The target is a YcgL domain-containing protein from Comamonadaceae.

Target sequence: MQLDVYRRREPAHKLSYLIVPAGHEIPQEATSTEWTAHARSVELDEHADELVEYGIEHPEQQLEQKGYAITSLDHQLEERD

Starting antibody Fv, with its heavy chain (HC) and light chain (LC) each numbered sequentially: VH: QVQLQESGPGLVKPSETLSLTCTVSGFTGELNSYHWVRQAPGKGLEWLGVIIGFEAINYNTPFTSRLTISVDTSKNQFSLKLSSVTAADTAVYYCARREGTNLQHWGQGTLVTVSS VL: EIVLTQSPDFQSVTPKEKVTITCRASQSIGSYLHWYQQKPDQSPKLLIKHASTLESGIPSRFSGSGSGTDFTLTINSLEAEDAATYYCQQGAITLRTFGQGTKLEIK

The two are predicted to dock like this:
Amino acid sequence: MQLDVYRRREPAHKLSYLIVPAGHEIPQEATSTEWTAHARSVELDEHADELVEYGIEHPEQQLEQKGYAITSLDHQLEERD
Amino acid sequence: QVQLQESGPGLVKPSETLSLTCTVSGFTGELNSYHWVRQAPGKGLEWLGVIIGFEAINYNTPFTSRLTISVDTSKNQFSLKLSSVTAADTAVYYCARREGTNLQHWGQGTLVTVSS
Amino acid sequence: EIVLTQSPDFQSVTPKEKVTITCRASQSIGSYLHWYQQKPDQSPKLLIKHASTLESGIPSRFSGSGSGTDFTLTINSLEAEDAATYYCQQGAITLRTFGQGTKLEIK
């Protein structure tokens, strides 16, 4: 399964990441703030472990249940300066 | 093969800032992360922090007020600054790149001594 | 923070004997446990990834097992060149941690 990875700035200099199946639109419930493309056509099997670093819990389960996966609110990352 | 090499001053005075740079062959940010790890003489490995995708940072908790990790993509480098150093910061400093969730690629390490 | 506790801290071992080193995690980490060998004045070298997968170029006398919180590194017939310090490392969360290390010496 190939994925597109997006990034969004959050309050307090935090970052969130969103993954969707490659070529799919960003889900409507996630469009409250503009997402910036981070990576395209990433193979899930080769990069699944890296998604933990983006604070995305159970990415395969999220993709199966709702069609996308996103950084958990309590695992948002610090933006570098 | 990915190759990493640390560089910087080997001697730093107490209360000053320790500054190191890691030069990386094949330096890419997309889905990659770059780490700093240190080892005090005769002690174990201590993870310091990571830069992910050239933009996201995570620091080990004891270092959040003193540690800065930065990147210069034009020079294929990422850097560490540790402020207000003491003798406890004397260590060999390693840079590393992730493969999976492990650190497969390590630099040679550089000794930094904090002494007056 | 996930704390990793290794056992033993130090062991003196006769060549050809079997050596077992354990690593215990303070919470479940699935199979995200990796083992490194470090010889004096060298950087760490990855031996085992994901609890049990042997890294390319590592001798087959090394093996790893476990999942969850309890993990084991085994050296089945110790060689003189295996004298080193061994570290476990978890990668279940972004904040990586290492065990305190196990030093092996040859009698």
């Amino acid at each position: 399964m190939q994925l597109d990875v997006y990034r969004r700035r959050e309050p307090a200099h935090k970052l969130s990441y969103l993954i969707v199946p490659a070529g799919h639109e960003i889900p409507q419930e996630a469009t409250s703030t503009e997402w910036t493309a981070h990576a395209r056509s990433v193979e899930l099997d080769e990069h699944a472990d890296e998604l933990v670093e983006y604070g995305i819990e159970h990415p395969e389960q999220q993709l199966e249940q709702k069609g996308y996966a996103i950084t958990s609110l309590d695992h948002q990352l610090e933006e570098r300066d | 093969q990915v190759q990493l090499q640390e560089s910087g001053p080997g001697l730093v005075k107490p209360s000053e800032t320790l500054s190191l740079t890691c030069t990386v062959s094949g330096f890419t940010g997309e889905l990659n992360s770059y780490h700093w790890v240190r080892q005090a003489p005769g002690k174990g490995l201590e993870w310091l922090g990571v830069i992910i995708g050239f933009e996201a940072i995570n620091y080990n908790t004891p270092f959040t007020s003193r540690l800065t990790i930065s990147v210069d993509t034009s020079k294929n480098q990422f850097s560490l600054k540790l402020s207000s150093v003491t003798a406890a910061d004397t260590a060999v400093y390693y840079c590393a790149r992730r493969e999976g969730t492990n650190l497969q690629h390590w630099g040679q390490g550089t000794l930094v001594t904090v002494s007056s | 923070e996930i704390v990793l506790t290794q056992s033993p801290d130090f062991q003196s071992v006769t060549p050809k004997e079997k050596v077992t080193i354990t690593c215990r995690a303070s919470q479940s980490i699935g199979s995200y446990l990796h083992w490194y060998q470090q010889k004096p004045d060298q950087s760490p070298k990855l031996l085992i990834k994901h609890a049990s997968t042997l890294e390319s170029g590592i001798p087959s006398r090394f093996s790893g097992s476990g999942s969850g919180t309890d993990f084991t590194l085994t050296i089945n017939s110790l060689e003189a060149e295996d004298a080193a310090t061994y570290y476990c490392q978890q990668g279940a969360i972004t904040l990586r941690t290492f065990g305190q290390g196990t030093k092996l010496e040859i009698k």

All structures and binding effects here are model predictions, and experiments might show something different.

## Variant 1: HC Ala56

The starting sequence is the first working design. This variant puts tyrosine in place of HC Ala56, a CDR-H2 residue that rests against target Leu77. With tyrosine, the binder is expected to bind less tightly, so alanine stays. No reliable bound structure emerges, but one possibility is that the ring is too large for the space around the methyl group.

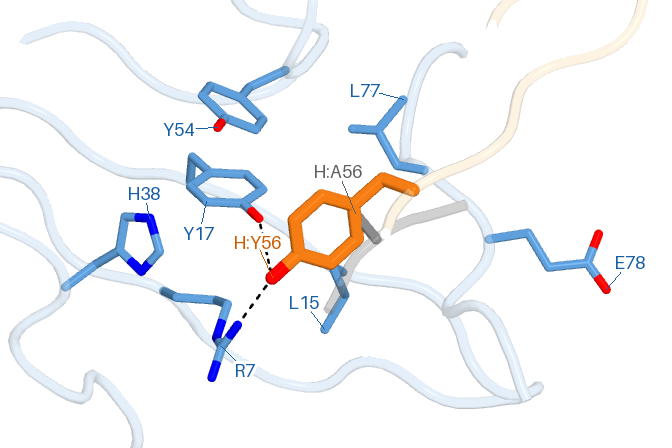
Tyrosine (orange) in place of HC Ala56 (gray), with target residues in blue, including Tyr17, Tyr54 and Leu77. Each close-up shows one of several predicted models, with close polar atoms joined by dashes; only those that persist from model to model count as bonds in the text.

## Variant 2: LC Ile93

Valine goes in place of LC Ile93, which grazes target Val52 from CDR-L3. The variant is predicted to behave much like the working design and is not kept. Valine lies against target His75, while LC Tyr32 trades a hydrogen bond to target Asp49 for contact with target Val52. These small shifts probably offset one another.

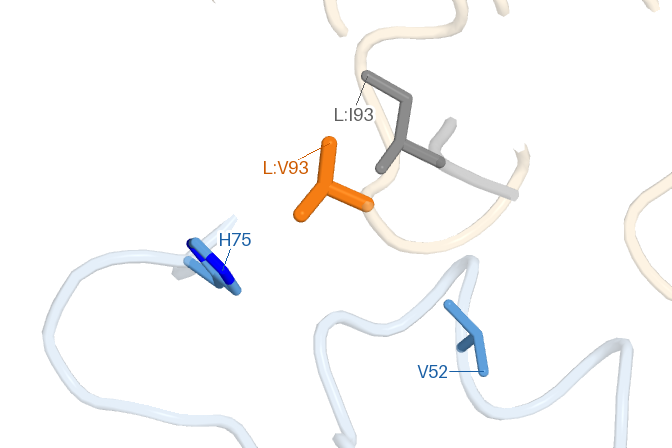
Valine in place of LC Ile93, with target Val52 and His75.

## Variant 3: HC Glu55

Here glycine stands in place of HC Glu55 in CDR-H2. The glutamate forms a salt bridge with target Arg7, a hydrogen bond to target Tyr17 and a main-chain hydrogen bond with target Arg80. The predicted effect is reduced binding, and glutamate remains. The variant's binding geometry is uncertain, but glycine cannot supply either side-chain interaction and may also loosen the loop.

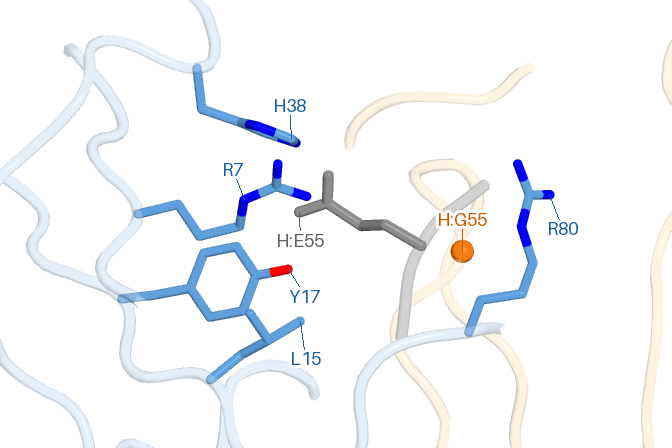
Glycine in place of HC Glu55, with target Arg7, Tyr17 and Arg80.

## Variant 4: LC Thr94

This mutation puts glutamine in place of LC Thr94, a CDR-L3 residue that only just reaches target Val52 and Glu53. In the model it renders the binder stickier toward the target, and the variant becomes the working design.

Glutamine lies against target Glu53 and hydrogen-bonds to its backbone, so the longer side chain seems to span a gap that threonine cannot. The gain comes despite the loss of a salt bridge between HC Arg98 and target Glu50.

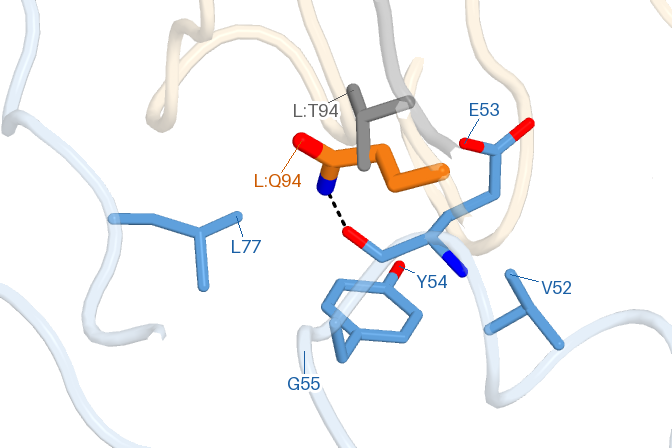
Glutamine in place of LC Thr94, with target Val52, Glu53 and Gly55.

## Variant 5: HC Thr101

Asparagine is tried in place of HC Thr101, which sits against target Asp49 from CDR-H3. With asparagine present, the binder is predicted to bind better, and the mutation is carried forward.

The new residue hydrogen-bonds to the backbone of target Asp49. Elsewhere, HC Arg98 regains its salt bridge with target Glu50, HC His35 bonds to target Glu53, and the HC Glu30 backbone bonds to target His38. The benefit may therefore be spread over several polar contacts.

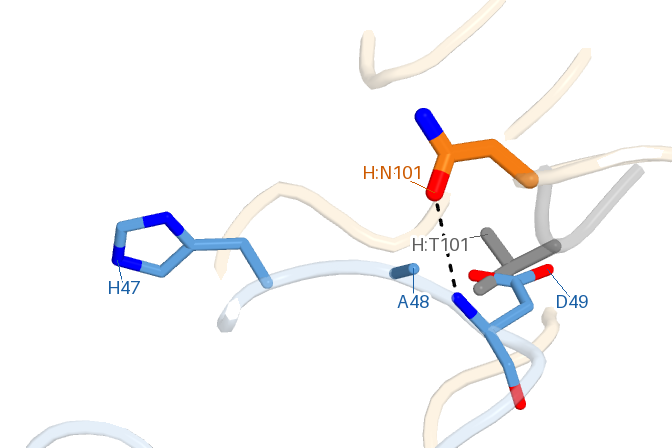
Asparagine in place of HC Thr101, with target His47, Ala48 and Asp49.

## Variant 6: HC Ser33

This variant has aspartate in place of HC Ser33, a CDR-H1 residue hydrogen-bonded to target Glu53. In predicted binding it is far inferior to the working design, so serine stays. The model cannot place the variant with confidence. A likely cause is that a hydroxyl able to donate a hydrogen bond gives way to a carboxylate that repels the target glutamate.

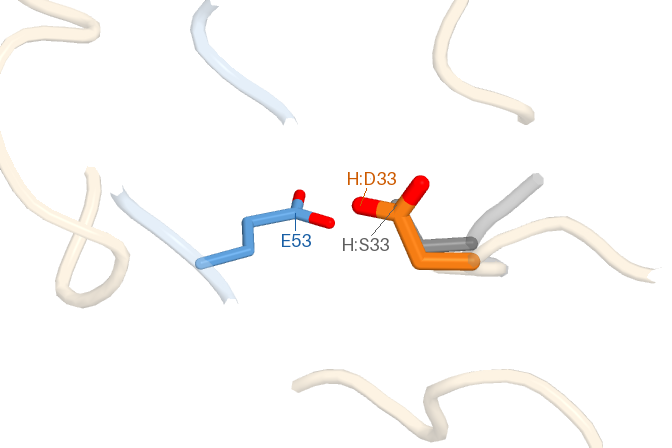
Aspartate in place of HC Ser33 beside target Glu53, with the variant laid onto the earlier design's pose.

## Variant 7: HC Gly53

Aspartate now goes in place of HC Gly53, which brushes target His38 from CDR-H2. With this mutation, the binder is expected to bind more tightly, and the working design takes it on.

Aspartate hydrogen-bonds to target His38 and Tyr54 and nestles against both, while the bond from HC Glu30 to that histidine disappears. Histidine and tyrosine can each donate a hydrogen bond, which probably makes this a good site for a carboxylate.

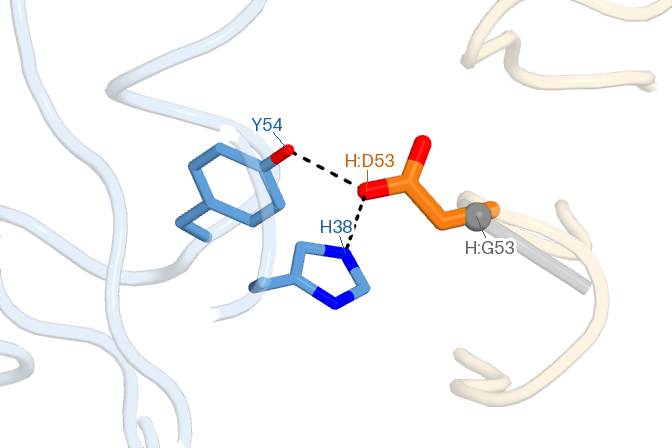
Aspartate in place of HC Gly53, with target His38 and Tyr54.

## Variant 8: HC Ala56

The mutation is asparagine in place of HC Ala56, which by now touches both Tyr17 and Leu77 of the target. The variant is predicted to behave as a severely compromised binder and is set aside.

Asparagine keeps only the Leu77 contact, and neighboring HC Glu55 loses its hydrogen bond to target Tyr17 and its contact with target Leu15. Together with the tyrosine variant, this suggests that position 56 has little room for anything larger than alanine.

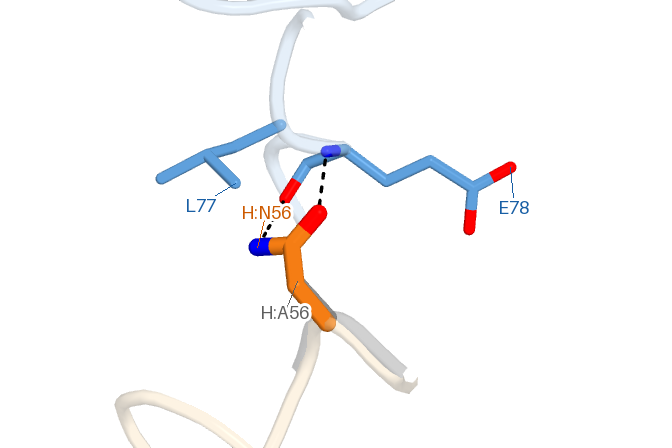
Asparagine in place of HC Ala56 near target Leu77 and Glu78, with the old binder laid onto the new pose.

## Variant 9: HC Asp53

Threonine is put in place of HC Asp53, the hydrogen-bond partner of target His38 and Tyr54. The prediction is a large reduction in binding, so aspartate is retained. Threonine makes only glancing contact with the histidine, and both hydrogen bonds are gone. Its short, branched, neutral side chain apparently cannot bridge the two donors.

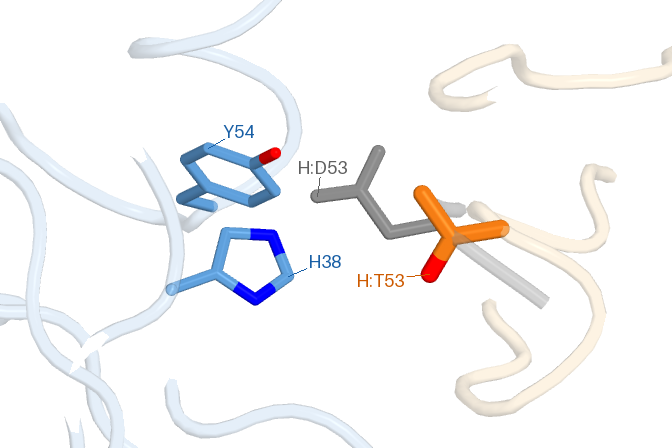
Threonine in place of HC Asp53, with target His38 and Tyr54.

## Variant 10: HC Asp53

Lysine in place of HC Asp53 reverses the charge of the residue bonded to target His38 and Tyr54. In the model this renders the binder far less sticky, and aspartate again stays.

Lysine forms a salt bridge with target Glu50 but leaves both original partners, and HC Glu55 and Ala56 lose their contacts with target Tyr17. One new charge pair seems a poor exchange for that network.

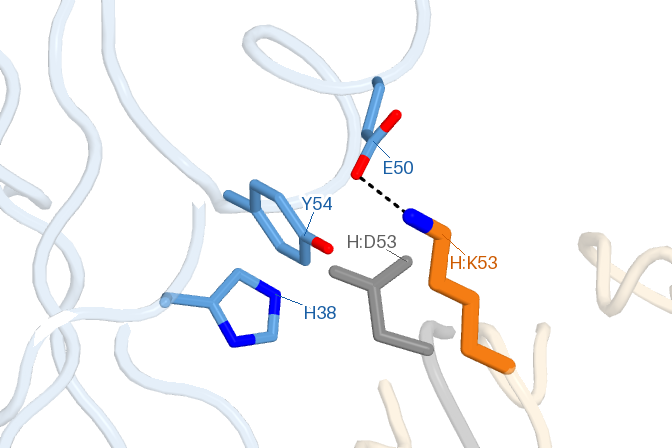
Lysine in place of HC Asp53, with target His38, Glu50 and Tyr54.

## Variant 11: HC Arg98

This variant carries asparagine in place of HC Arg98, a CDR-H3 residue that lies across target Asp49, Glu50 and Glu53 and forms salt bridges with both glutamates. With asparagine present, the binder is predicted to bind far worse, so arginine is kept.

Asparagine makes no lasting contact with the target, and the hydrogen bond from HC His35 to target Glu53 is also lost. It probably lacks both the reach and the positive charge that this acidic helix calls for.

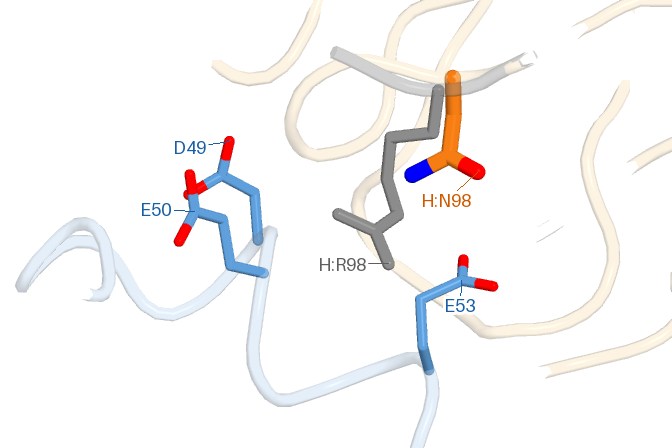
Asparagine in place of HC Arg98, with target Asp49, Glu50 and Glu53.

## Variant 12: HC Ser33

Arginine is tried in place of HC Ser33, which still hydrogen-bonds to target Glu53. In terms of computed binding, it makes the binder far inferior to the working design and is rejected. No trustworthy structure is available to show why. Since both charges fare badly here, size may matter most, with serine fitting where larger residues cannot.

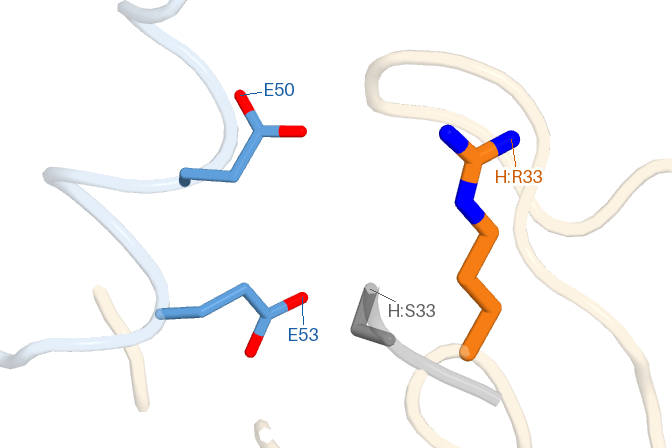
Arginine in place of HC Ser33, with target Glu50 and Glu53.

## Variant 13: HC Asn102

Glycine goes in place of HC Asn102, a CDR-H3 residue in faint contact with target Asp49. With glycine, the binder is expected to bind more tightly, and the mutation joins the working design.

The glycine backbone hydrogen-bonds to target Asp49, as does LC His50, and LC Gln94 bonds to the backbone of target Glu53. Removing the side chain may give the loop the room or flexibility to present its main chain to the carboxylate.

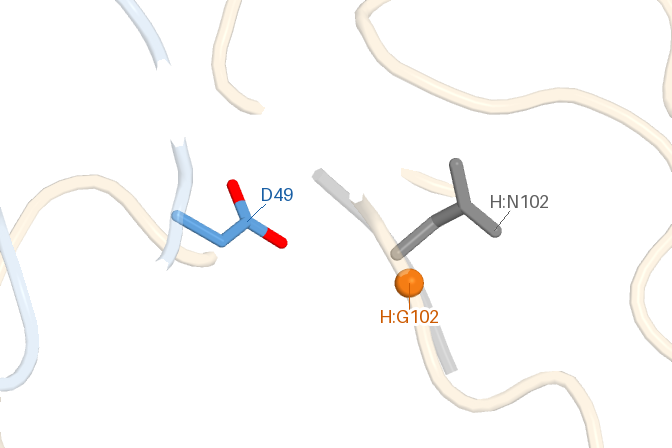
Glycine in place of HC Asn102, with target Asp49.

## Variant 14: LC Arg96

Here histidine stands in place of LC Arg96, which forms a salt bridge from CDR-L3 to target Glu53. The variant is modelled as a binder roughly equivalent to the working design, which keeps its arginine. Histidine scarcely reaches the glutamate. The bridge may be dispensable because HC Ser33, His35 and Arg98 already engage the same target residue.

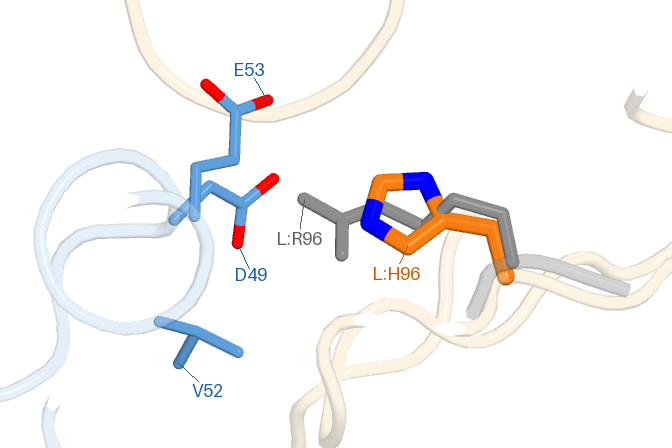
Histidine in place of LC Arg96, with target Asp49, Val52 and Glu53.

## Variant 15: HC Ile57

This mutation puts asparagine in place of HC Ile57, a CDR-H2 residue that leans on target Arg80 and shares a main-chain hydrogen bond with target Glu78. The predicted effect is weaker binding, so isoleucine remains.

The main-chain bond survives, but the Arg80 contact is lost, and HC Ala56 parts from target Tyr17. A nonpolar side chain is probably the better partner for the arginine's hydrocarbon stem.

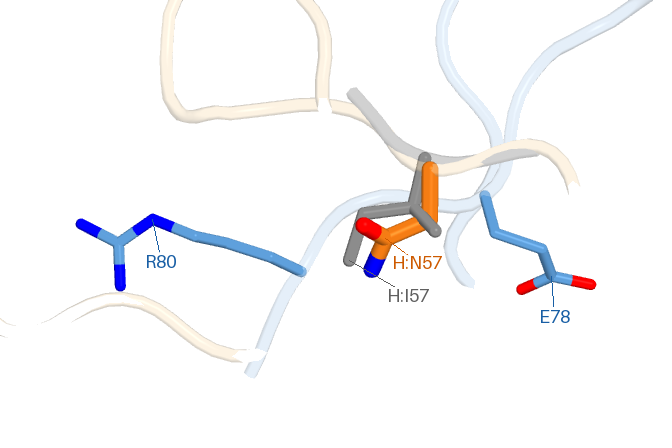
Asparagine in place of HC Ile57, with target Glu78 and Arg80.

## Variant 16: HC Asn58

Valine is put in place of HC Asn58, which skims target Glu53 and Leu77 from CDR-H2. In predicted binding, the variant is about on par with the working design and is not adopted. Valine settles against target Leu77, but this extra nonpolar contact appears to bring little net benefit.

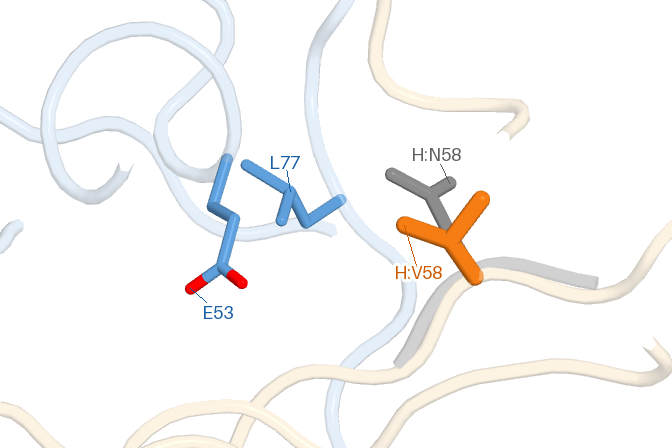
Valine in place of HC Asn58, with target Glu53 and Leu77.

## The resulting design

The best design is variant 13, which is predicted to bind far better than the start and has a confidently modelled interface. It carries glutamine in place of LC Thr94, asparagine in place of HC Thr101, aspartate in place of HC Gly53 and glycine in place of HC Asn102.

Final sequence: VH: QVQLQESGPGLVKPSETLSLTCTVSGFTGELNSYHWVRQAPGKGLEWLGVIIDFEAINYNTPFTSRLTISVDTSKNQFSLKLSSVTAADTAVYYCARREGNGLQHWGQGTLVTVSS VL: EIVLTQSPDFQSVTPKEKVTITCRASQSIGSYLHWYQQKPDQSPKLLIKHASTLESGIPSRFSGSGSGTDFTLTINSLEAEDAATYYCQQGAIQLRTFGQGTKLEIK

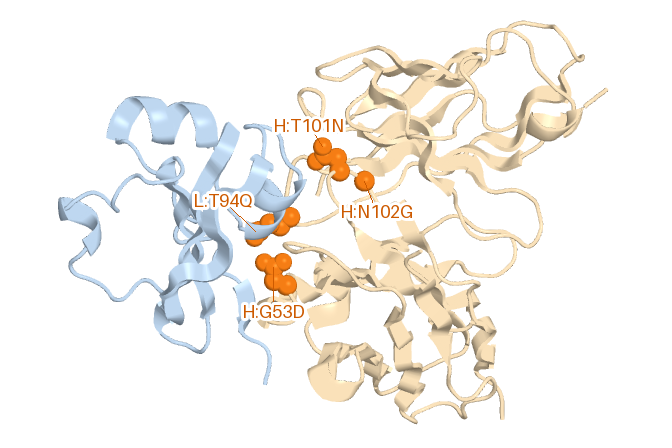
The whole final complex, with the target in pale blue, the binder in pale orange and the side chains that differ from the start as orange spheres.

## What the predictions favor

At the target's acidic helix, the predictions favor a long, positive side chain at HC 98, supported by hydrogen-bond donors. HC Ser33 and His35 serve target Glu53, while HC Asn101 and the backbone of HC Gly102 serve target Asp49. A long amide at LC 94 reaches the target's main chain.

In CDR-H2, they favor aspartate at HC 53 for target His38 and Tyr54, and glutamate at HC 55 for target Arg7 and Tyr17. Beside these belong a small residue at HC 56, against target Tyr17 and Leu77, and a nonpolar one at HC 57, against target Arg80.

LC 93, LC 96 and HC 58 each tolerate the one substitution tried. The predictions argue against enlarging HC Ala56, placing a larger, charged residue at HC 33, making HC 57 polar, or giving up HC Asp53, Glu55 or Arg98. Added positive charge is not enough for this acidic surface, since each side chain must also suit the space and the partners immediately around it.